# Fitting a two-helix minibinder to a PTS EIIB domain

How can a small protein cover a surface that mixes greasy side chains with polar groups and exposed backbone? Burying nonpolar atoms is favorable, but polar atoms that lose their water need new partners. The site here, formed by helices and loops of a PTS EIIB type-3 domain-containing protein from Lactobacillaceae, poses that problem to a 63-residue minibinder.

Target sequence: MLFYKYQLSTGDAIMKNVLLVCGQGISSQLFLGEAKRTAETQRVPLHFSATSLMEVTPELLAEQDLVLLAPQVAYQAKMRAKIGDQVQTAPIPNDIYGWLNSQALVKYACHQLNFAPAAVTVAY

Starting binder: DEEEEKEKEEILKSFKEMFAKREKVLEKMESSGSSSKEDKERAKIAIQVLAEAIKFIEKDLKD

All structures here are computer models, and every effect on binding is predicted from them rather than measured. Each variant is built on, and compared with, the running best, initially the starting binder.

## 1. E4N/L50F

What does E4N/L50F, one mutation in each helix, do? Predicted binding is greatly reduced. Binder Glu4 originally lies against target Tyr75 and Gln76 and hydrogen-bonds to the Ala77 backbone, while binder Leu50 rests on target Gly98. Asparagine may be too short and phenylalanine too bulky, but the variant has no reliable placement in which to check either idea.

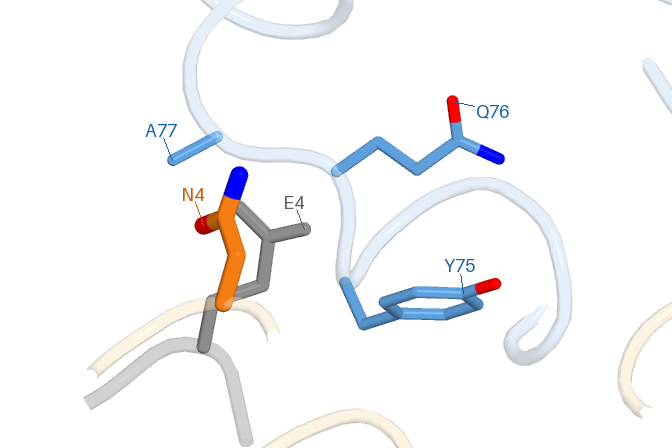
E4N near target Tyr75, Gln76 and Ala77, with the old side chain gray, the new one orange and target residues blue. Dashes in these pictures mark polar contacts in a single prediction; the text counts only contacts that most of the models share.

## 2. F15H/R42S

How does F15H/R42S fare? Predicted affinity is far lower, and the binding geometry becomes uncertain. Binder Phe15 had packed against target Pro71, Asn94 and Tyr97; binder Arg42 had paired with target Glu34 and hydrogen-bonded to the Leu100 backbone. Histidine makes the first position more polar, and serine lacks the charge and reach for the second.

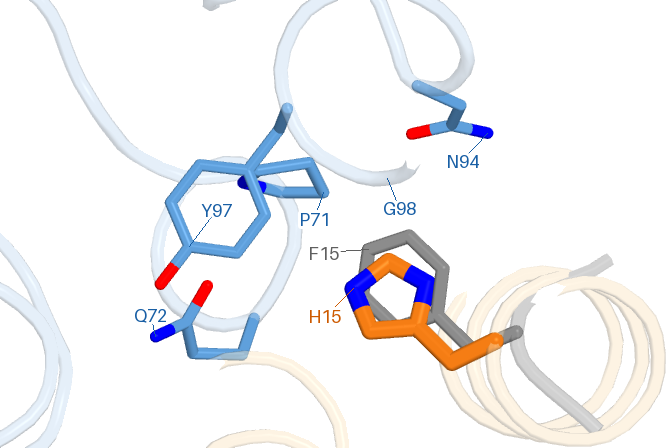
F15H beside target Pro71, Asn94 and Tyr97.

## 3. E7I/I11E

Can helix 1 trade an acid and a hydrophobe, as in E7I/I11E? The modelled interface deteriorates sharply, leaving no dependable arrangement. Both original residues touch target Tyr75, and binder Ile11 also covers target Pro71. Although the composition is the same, moving a carboxylate against those rings probably costs it water without supplying a counter-charge.

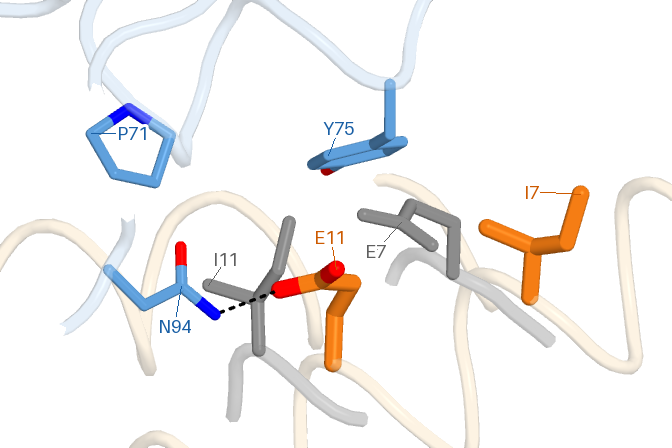
I11E and E7I with target Pro71, Tyr75 and Asn94.

## 4. E4T/E52L

What follows when E4T/E52L removes two acids? Predicted binding is reduced. Binder Glu52 had hydrogen-bonded to the backbone of target Ile26 and Ser27 and to the serine side chain; leucine cannot, and only grazes Ser27. Binder Thr4 keeps target Tyr75 but loses Gln76 and Ala77. Binder Arg42 also releases target Leu100, so lost hydrogen bonds are a plausible cause.

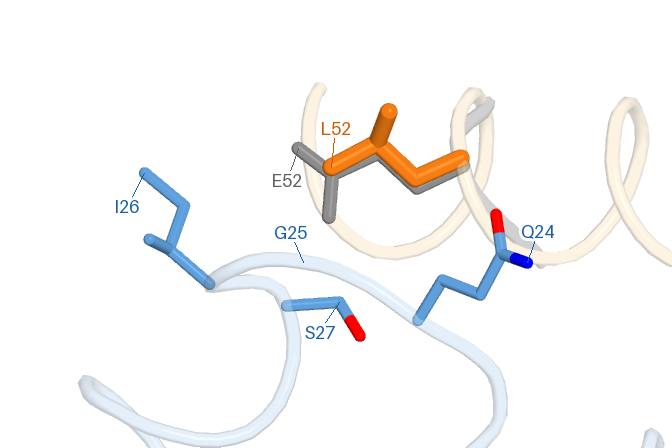
E52L beside target Gly25, Ile26 and Ser27.

## 5. R42H/A53Q

Does helix 2 accept R42H/A53Q? The modelled interaction gets much weaker, with no trustworthy docking. Histidine is shorter than arginine and mostly neutral, a poor substitute in the salt bridge to target Glu34. Binder Ala53 sits against target Gln72, where glutamine may not fit. Either could be responsible.

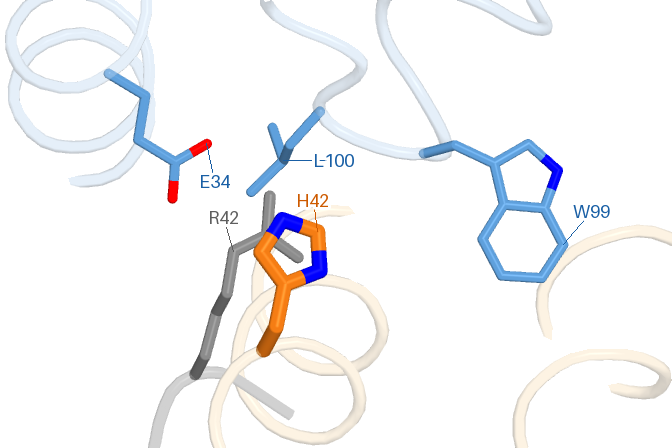
R42H with target Glu34, Trp99 and Leu100.

## 6. V49N/L50Q/I57M

What is the effect of V49N/L50Q/I57M along helix 2? Predicted affinity is lower. Binder Val49 had packed on target Ser27, Tyr97 and Leu100; asparagine only brushes Ile26, Ser27 and Leu100. Binder Gln50 scarcely reaches target Gly98, though Met57 preserves isoleucine's contacts with target Gln72 and Tyr75. The amides seem to surrender packing without earning hydrogen bonds.

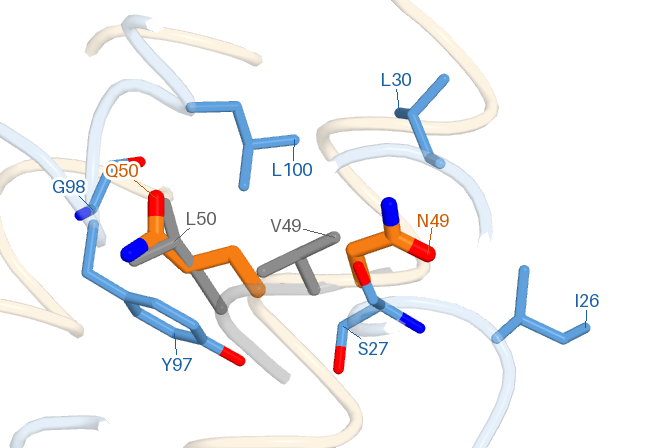
V49N and L50Q near target Ser27, Tyr97, Gly98 and Leu100.

## 7. M18K/D60A

Where does M18K/D60A leave the design? Predicted binding is strongly reduced, and the model cannot place the binder with confidence. Binder Met18 had spanned target Asp95, Gly98 and Trp99, and binder Asp60 had hydrogen-bonded to target Tyr75. Lysine brings charge into a packed spot, while alanine removes the hydrogen-bonding group.

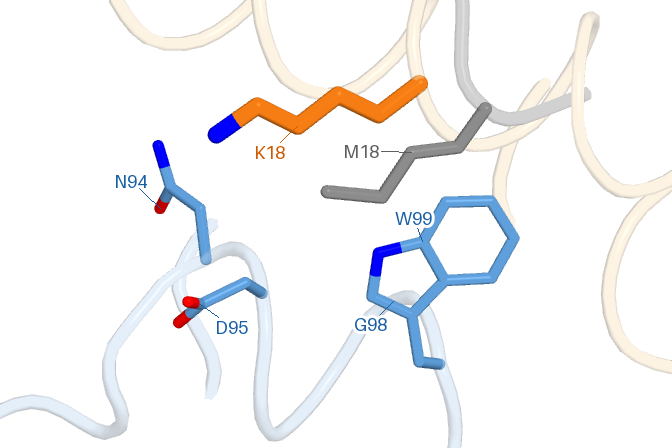
M18K, laid onto the earlier design's pose, with target Asp95, Gly98 and Trp99.

## 8. M18R/A53G/F56Y

And what of M18R/A53G/F56Y? Predicted affinity is lower, and the pose is doubtful. Arginine puts charge where binder Met18 packed. Glycine removes the methyl group facing target Gln72 and tends to destabilize helices. Tyrosine adds a hydroxyl to binder Phe56, which lay against target Gly23 and Gln72. Their separate effects cannot be untangled.

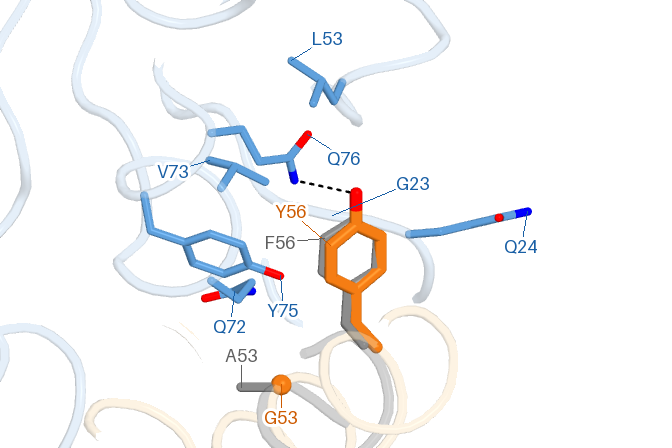
F56Y and A53G with target Gly23, Gln72 and Val73.

## 9. K8L/M18K

How does K8L/M18K compare? The modelled interaction gets weaker. Binder Lys18 keeps methionine's packing partners and adds a salt bridge to target Asp95. However, binder Leu8 loses lysine's contact with target Tyr75 and merely skims Gln72, and binder Arg42 lets go of the target's Leu100 backbone. A new ion pair need not outweigh desolvation and losses elsewhere.

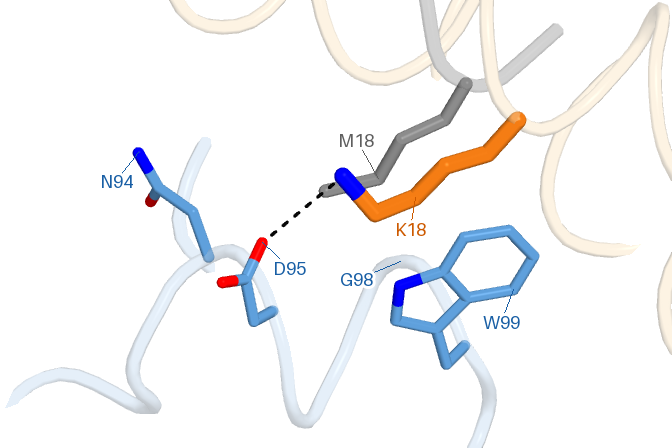
M18K beside target Asp95, Gly98 and Trp99.

## 10. I11W/R42H/A53F

What happens with the rings introduced by I11W/R42H/A53F? The modelled interface deteriorates badly, and no convincing complex emerges. Tryptophan and phenylalanine may overfill the spaces that binder Ile11 and Ala53 occupied against target Pro71, Tyr75 and Gln72. Histidine again replaces the arginine that paired with target Glu34.

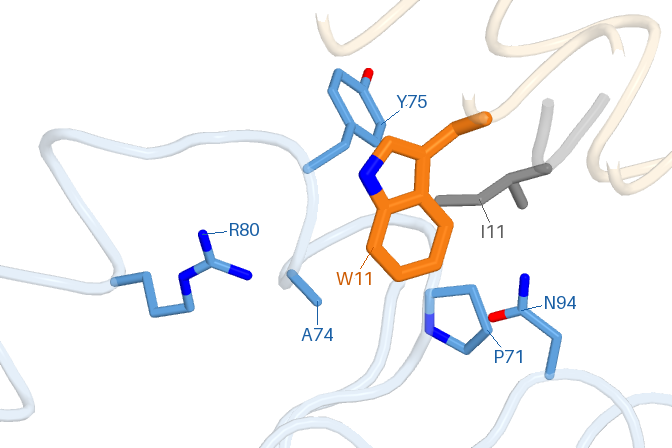
I11W among target Pro71, Ala74 and Tyr75.

## 11. L12Y/V49H

What do the rings of L12Y/V49H do? Predicted binding is improved, and this variant becomes the running best. Binder His49 retains valine's packing on target Ser27, Tyr97 and Leu100 while adding hydrogen bonds to Ser27 and the Tyr97 backbone. Binder Arg42 loses its backbone bond, and position 12 has no consistent target contact before or after. Histidine is thus the likelier contributor, though not tested alone: unlike asparagine in variant 6, it both packs and bonds.

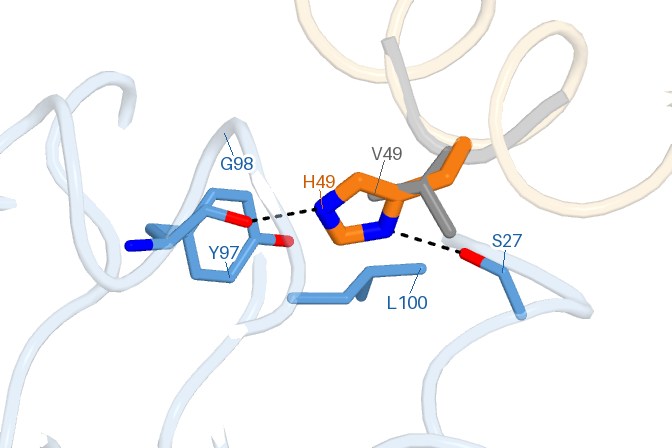
V49H with target Ser27, Tyr97, Gly98 and Leu100.

## 12. F15L/E17R/A46I

How does F15L/E17R/A46I alter the new running best? Predicted affinity is higher, and all three mutations are carried forward. Binder Ile46 packs on target Trp99 and Leu100, where alanine hardly reached Leu100. Binder Leu15 gives up phenylalanine's contacts, and position 17 stays off the interface. Binder Ser14 now hydrogen-bonds to target Asn94, and binder Arg42 regains its backbone bond. Better filling and this rearrangement may offset weaker engagement of target Trp99 by binder Lys21 and Arg22.

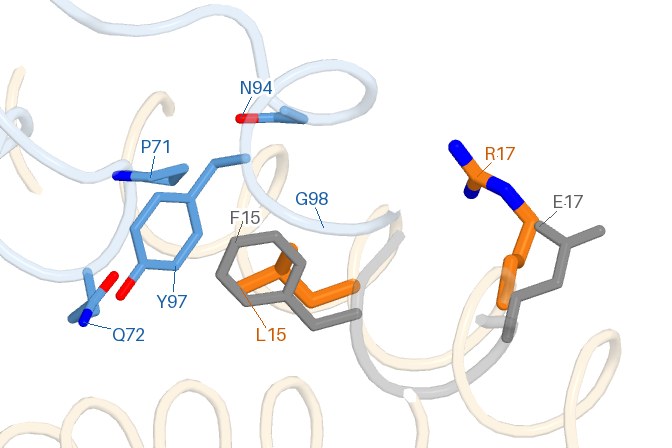
F15L and E17R, shown with target Pro71, Asn94 and Tyr97.

## 13. E4Q/R22Y

What comes of neutralizing two charges with E4Q/R22Y? Predicted binding is reduced. Binder Gln4 reproduces glutamate's contacts, and Tyr22 lies on target Trp99 as arginine did. Only the packing of binder Asp60 on target Tyr75 disappears, so the contacts explain little.

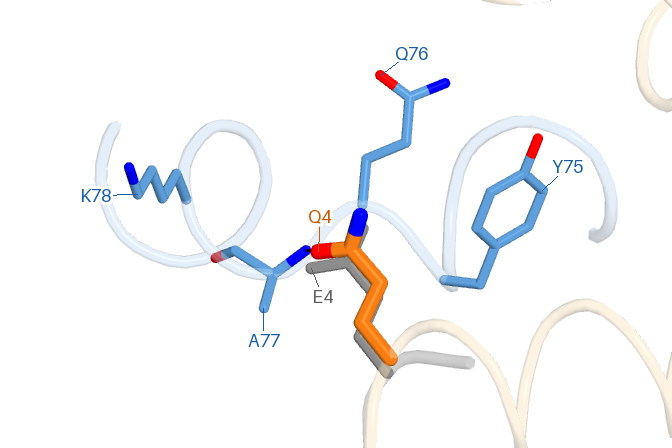
E4Q beside target Tyr75, Gln76 and Ala77.

## 14. E4L/L15F

What if E4L/L15F restores phenylalanine alongside a new leucine? The modelled interaction gets weaker. Binder Phe15 recovers target Pro71, Asn94 and Tyr97, but binder Leu4 makes only glancing contact and cannot bond to the target's Ala77 backbone. The hydrogen bonds from binder Ser14 and Glu52 to target Asn94 and Ser27 also vanish, perhaps outweighing the recovered packing.

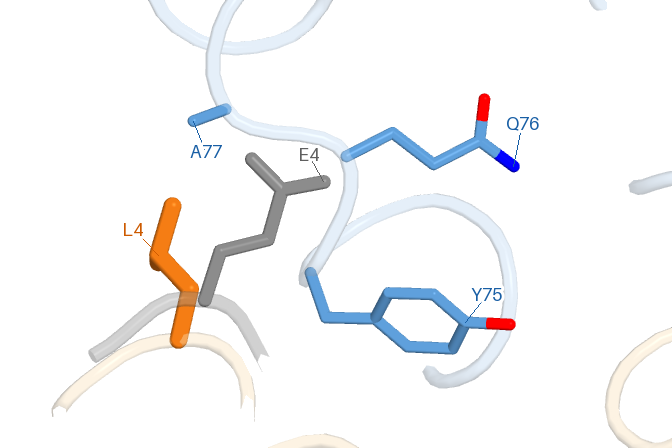
E4L near target Tyr75, Gln76 and Ala77.

## 15. L15S/M18S/A53V

How does L15S/M18S/A53V perform? Predicted affinity is much lower. Binder Ser15 gains a hydrogen bond to target Asn94, but binder Ser18 keeps only Trp99 from methionine's broad patch. Binder Val53 reaches target Tyr97 as well as Gln72, while binder Phe56 and Ile57 lose target Val73 and Tyr75, respectively. This suggests a gap at position 18 and a displaced helix 2.

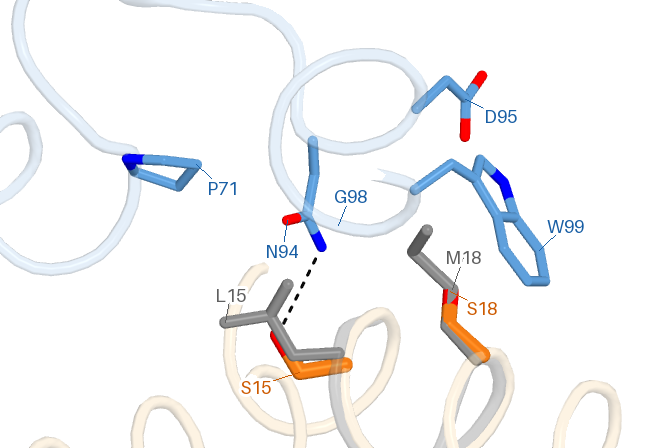
M18S and L15S with target Asn94, Asp95, Gly98 and Trp99.

## 16. E9K/R22K

What do the lysines of E9K/R22K change? The modelled interface improves, making this the running best. Binder Lys22 packs on target Trp99 just as arginine did, and position 9 makes no lasting target contact with either residue. The contacts do not account for the gain; altered overall charge is one possibility.

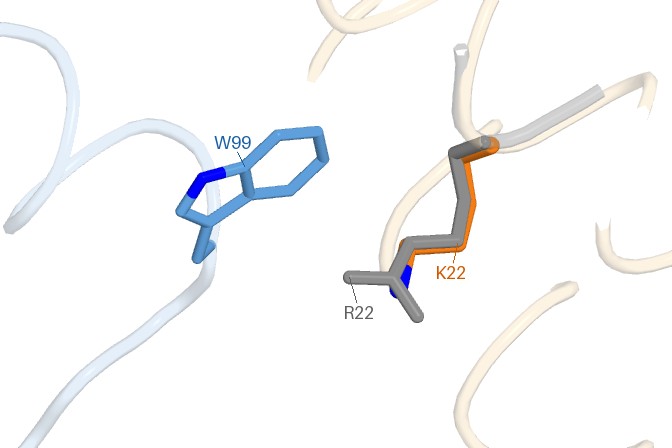
R22K beside target Trp99.

## 17. K22I/F56E

Does K22I/F56E shift the balance? Predicted binding is essentially unchanged, and the running best stays. Binder Ile22 still rests on target Trp99. Binder Glu56 keeps target Gly23 and Gln72, loses Val73 and hydrogen-bonds to the Gln24 backbone. Binder Glu52 also gains a backbone bond, while Ile46 and Ala53 lose packing. Polar gains may roughly cancel nonpolar losses.

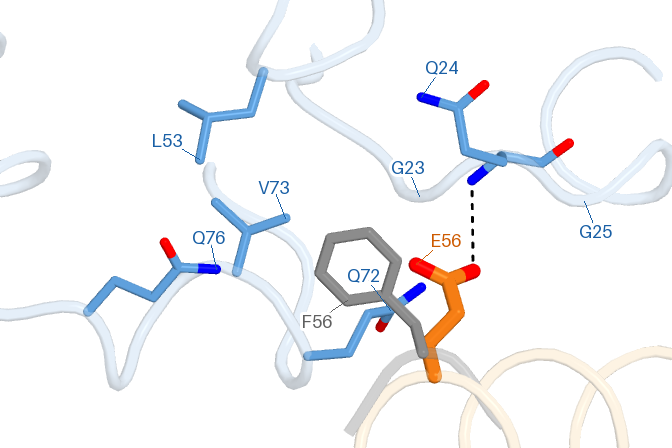
F56E with target Gly23, Gln24, Gln72 and Val73.

## 18. K8V/F56E

What about the same glutamate in K8V/F56E? The modelled interface deteriorates. Binder Glu56 makes the same exchange, and Val8 still touches target Tyr75. However, binder Ser14, Ala53 and Ile57 lose target Asn94, Gln72 and Tyr75, respectively. Comparison with variant 17 casts suspicion on valine, although position 22 also differs.

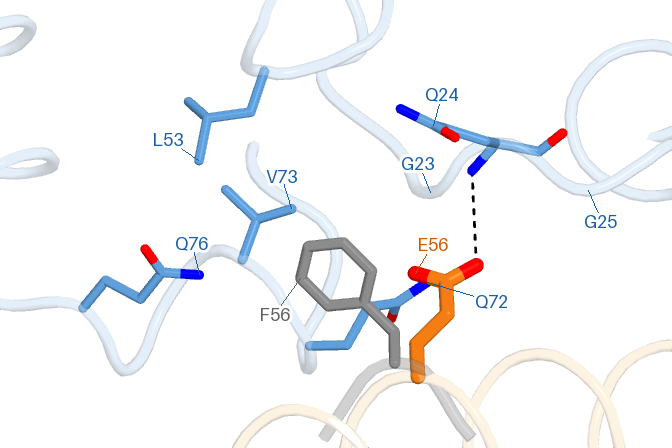
F56E near target Gly23, Gln24, Gln72 and Val73.

## 19. I11A/L50V

What results from trimming two hydrophobes with I11A/L50V? Predicted affinity is lower. Binder Ala11 keeps target Pro71 but no longer reaches Tyr75, while binder Val50 still meets target Gly98. Lost coverage of the tyrosine is the visible explanation, though valine may also fill its space less well.

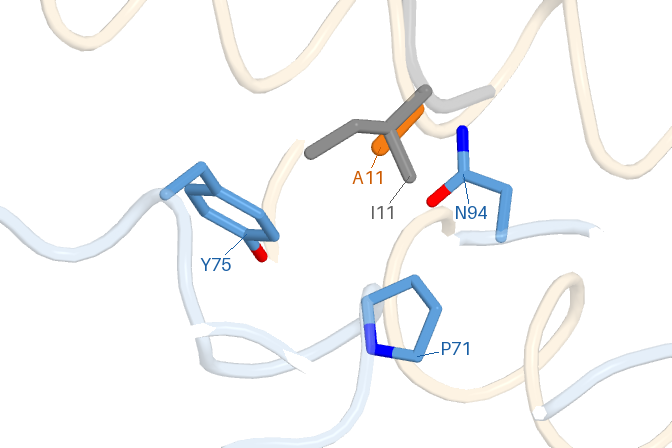
I11A with target Pro71, Tyr75 and Asn94.

## What the target favors

The best design overall is variant 16, carrying E9K/L12Y/F15L/E17R/R22K/A46I/V49H. Its interface is confidently modelled, and its predicted binding is greatly improved over the start.

Final binder: DEEEEKEKKEIYKSLKRMFAKKEKVLEKMESSGSSSKEDKERAKIIIQHLAEAIKFIEKDLKD

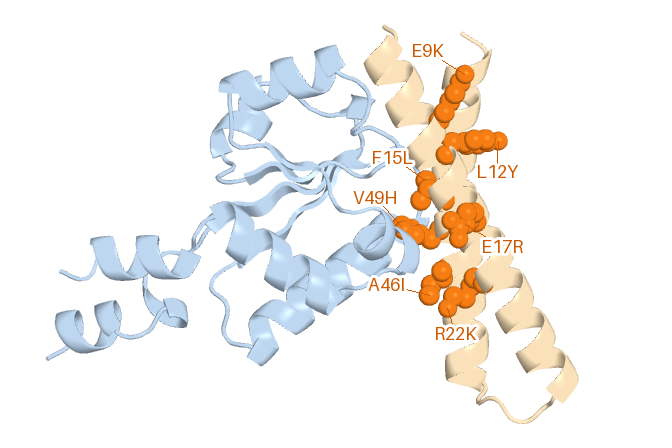
The final complex, with the target pale blue, the binder pale orange and side chains that differ from the start as orange spheres.

Because mutations always came in groups, preferences at single positions remain inferences. The predictions favor surrounding target Tyr75 with medium-sized hydrophobes at binder positions 11 and 57, the long side chains of Glu4, Glu7 and Lys8, and a hydrogen bond from Asp60. Against target Gly98, Trp99 and Leu100, they favor nonpolar packing by binder Met18, Ile46 and Leu50.

Polar groups are favored where they find partners: binder His49 with target Ser27 and the Tyr97 backbone, binder Glu52 with target Ser27, binder Ser14 with target Asn94, and binder Arg42 and Glu7 with target Glu34 and Arg80, respectively. Binder position 53 appears to need alanine's small size, while positions 22 and 56 allow some latitude.

The predictions argue against charge or large size changes at binder positions 11 and 18, bulk at 53, shortening Arg42 or Lys8, and replacing Glu4 or Glu52. Above all, they favor hydrogen bonds that are added while the surrounding packing is preserved.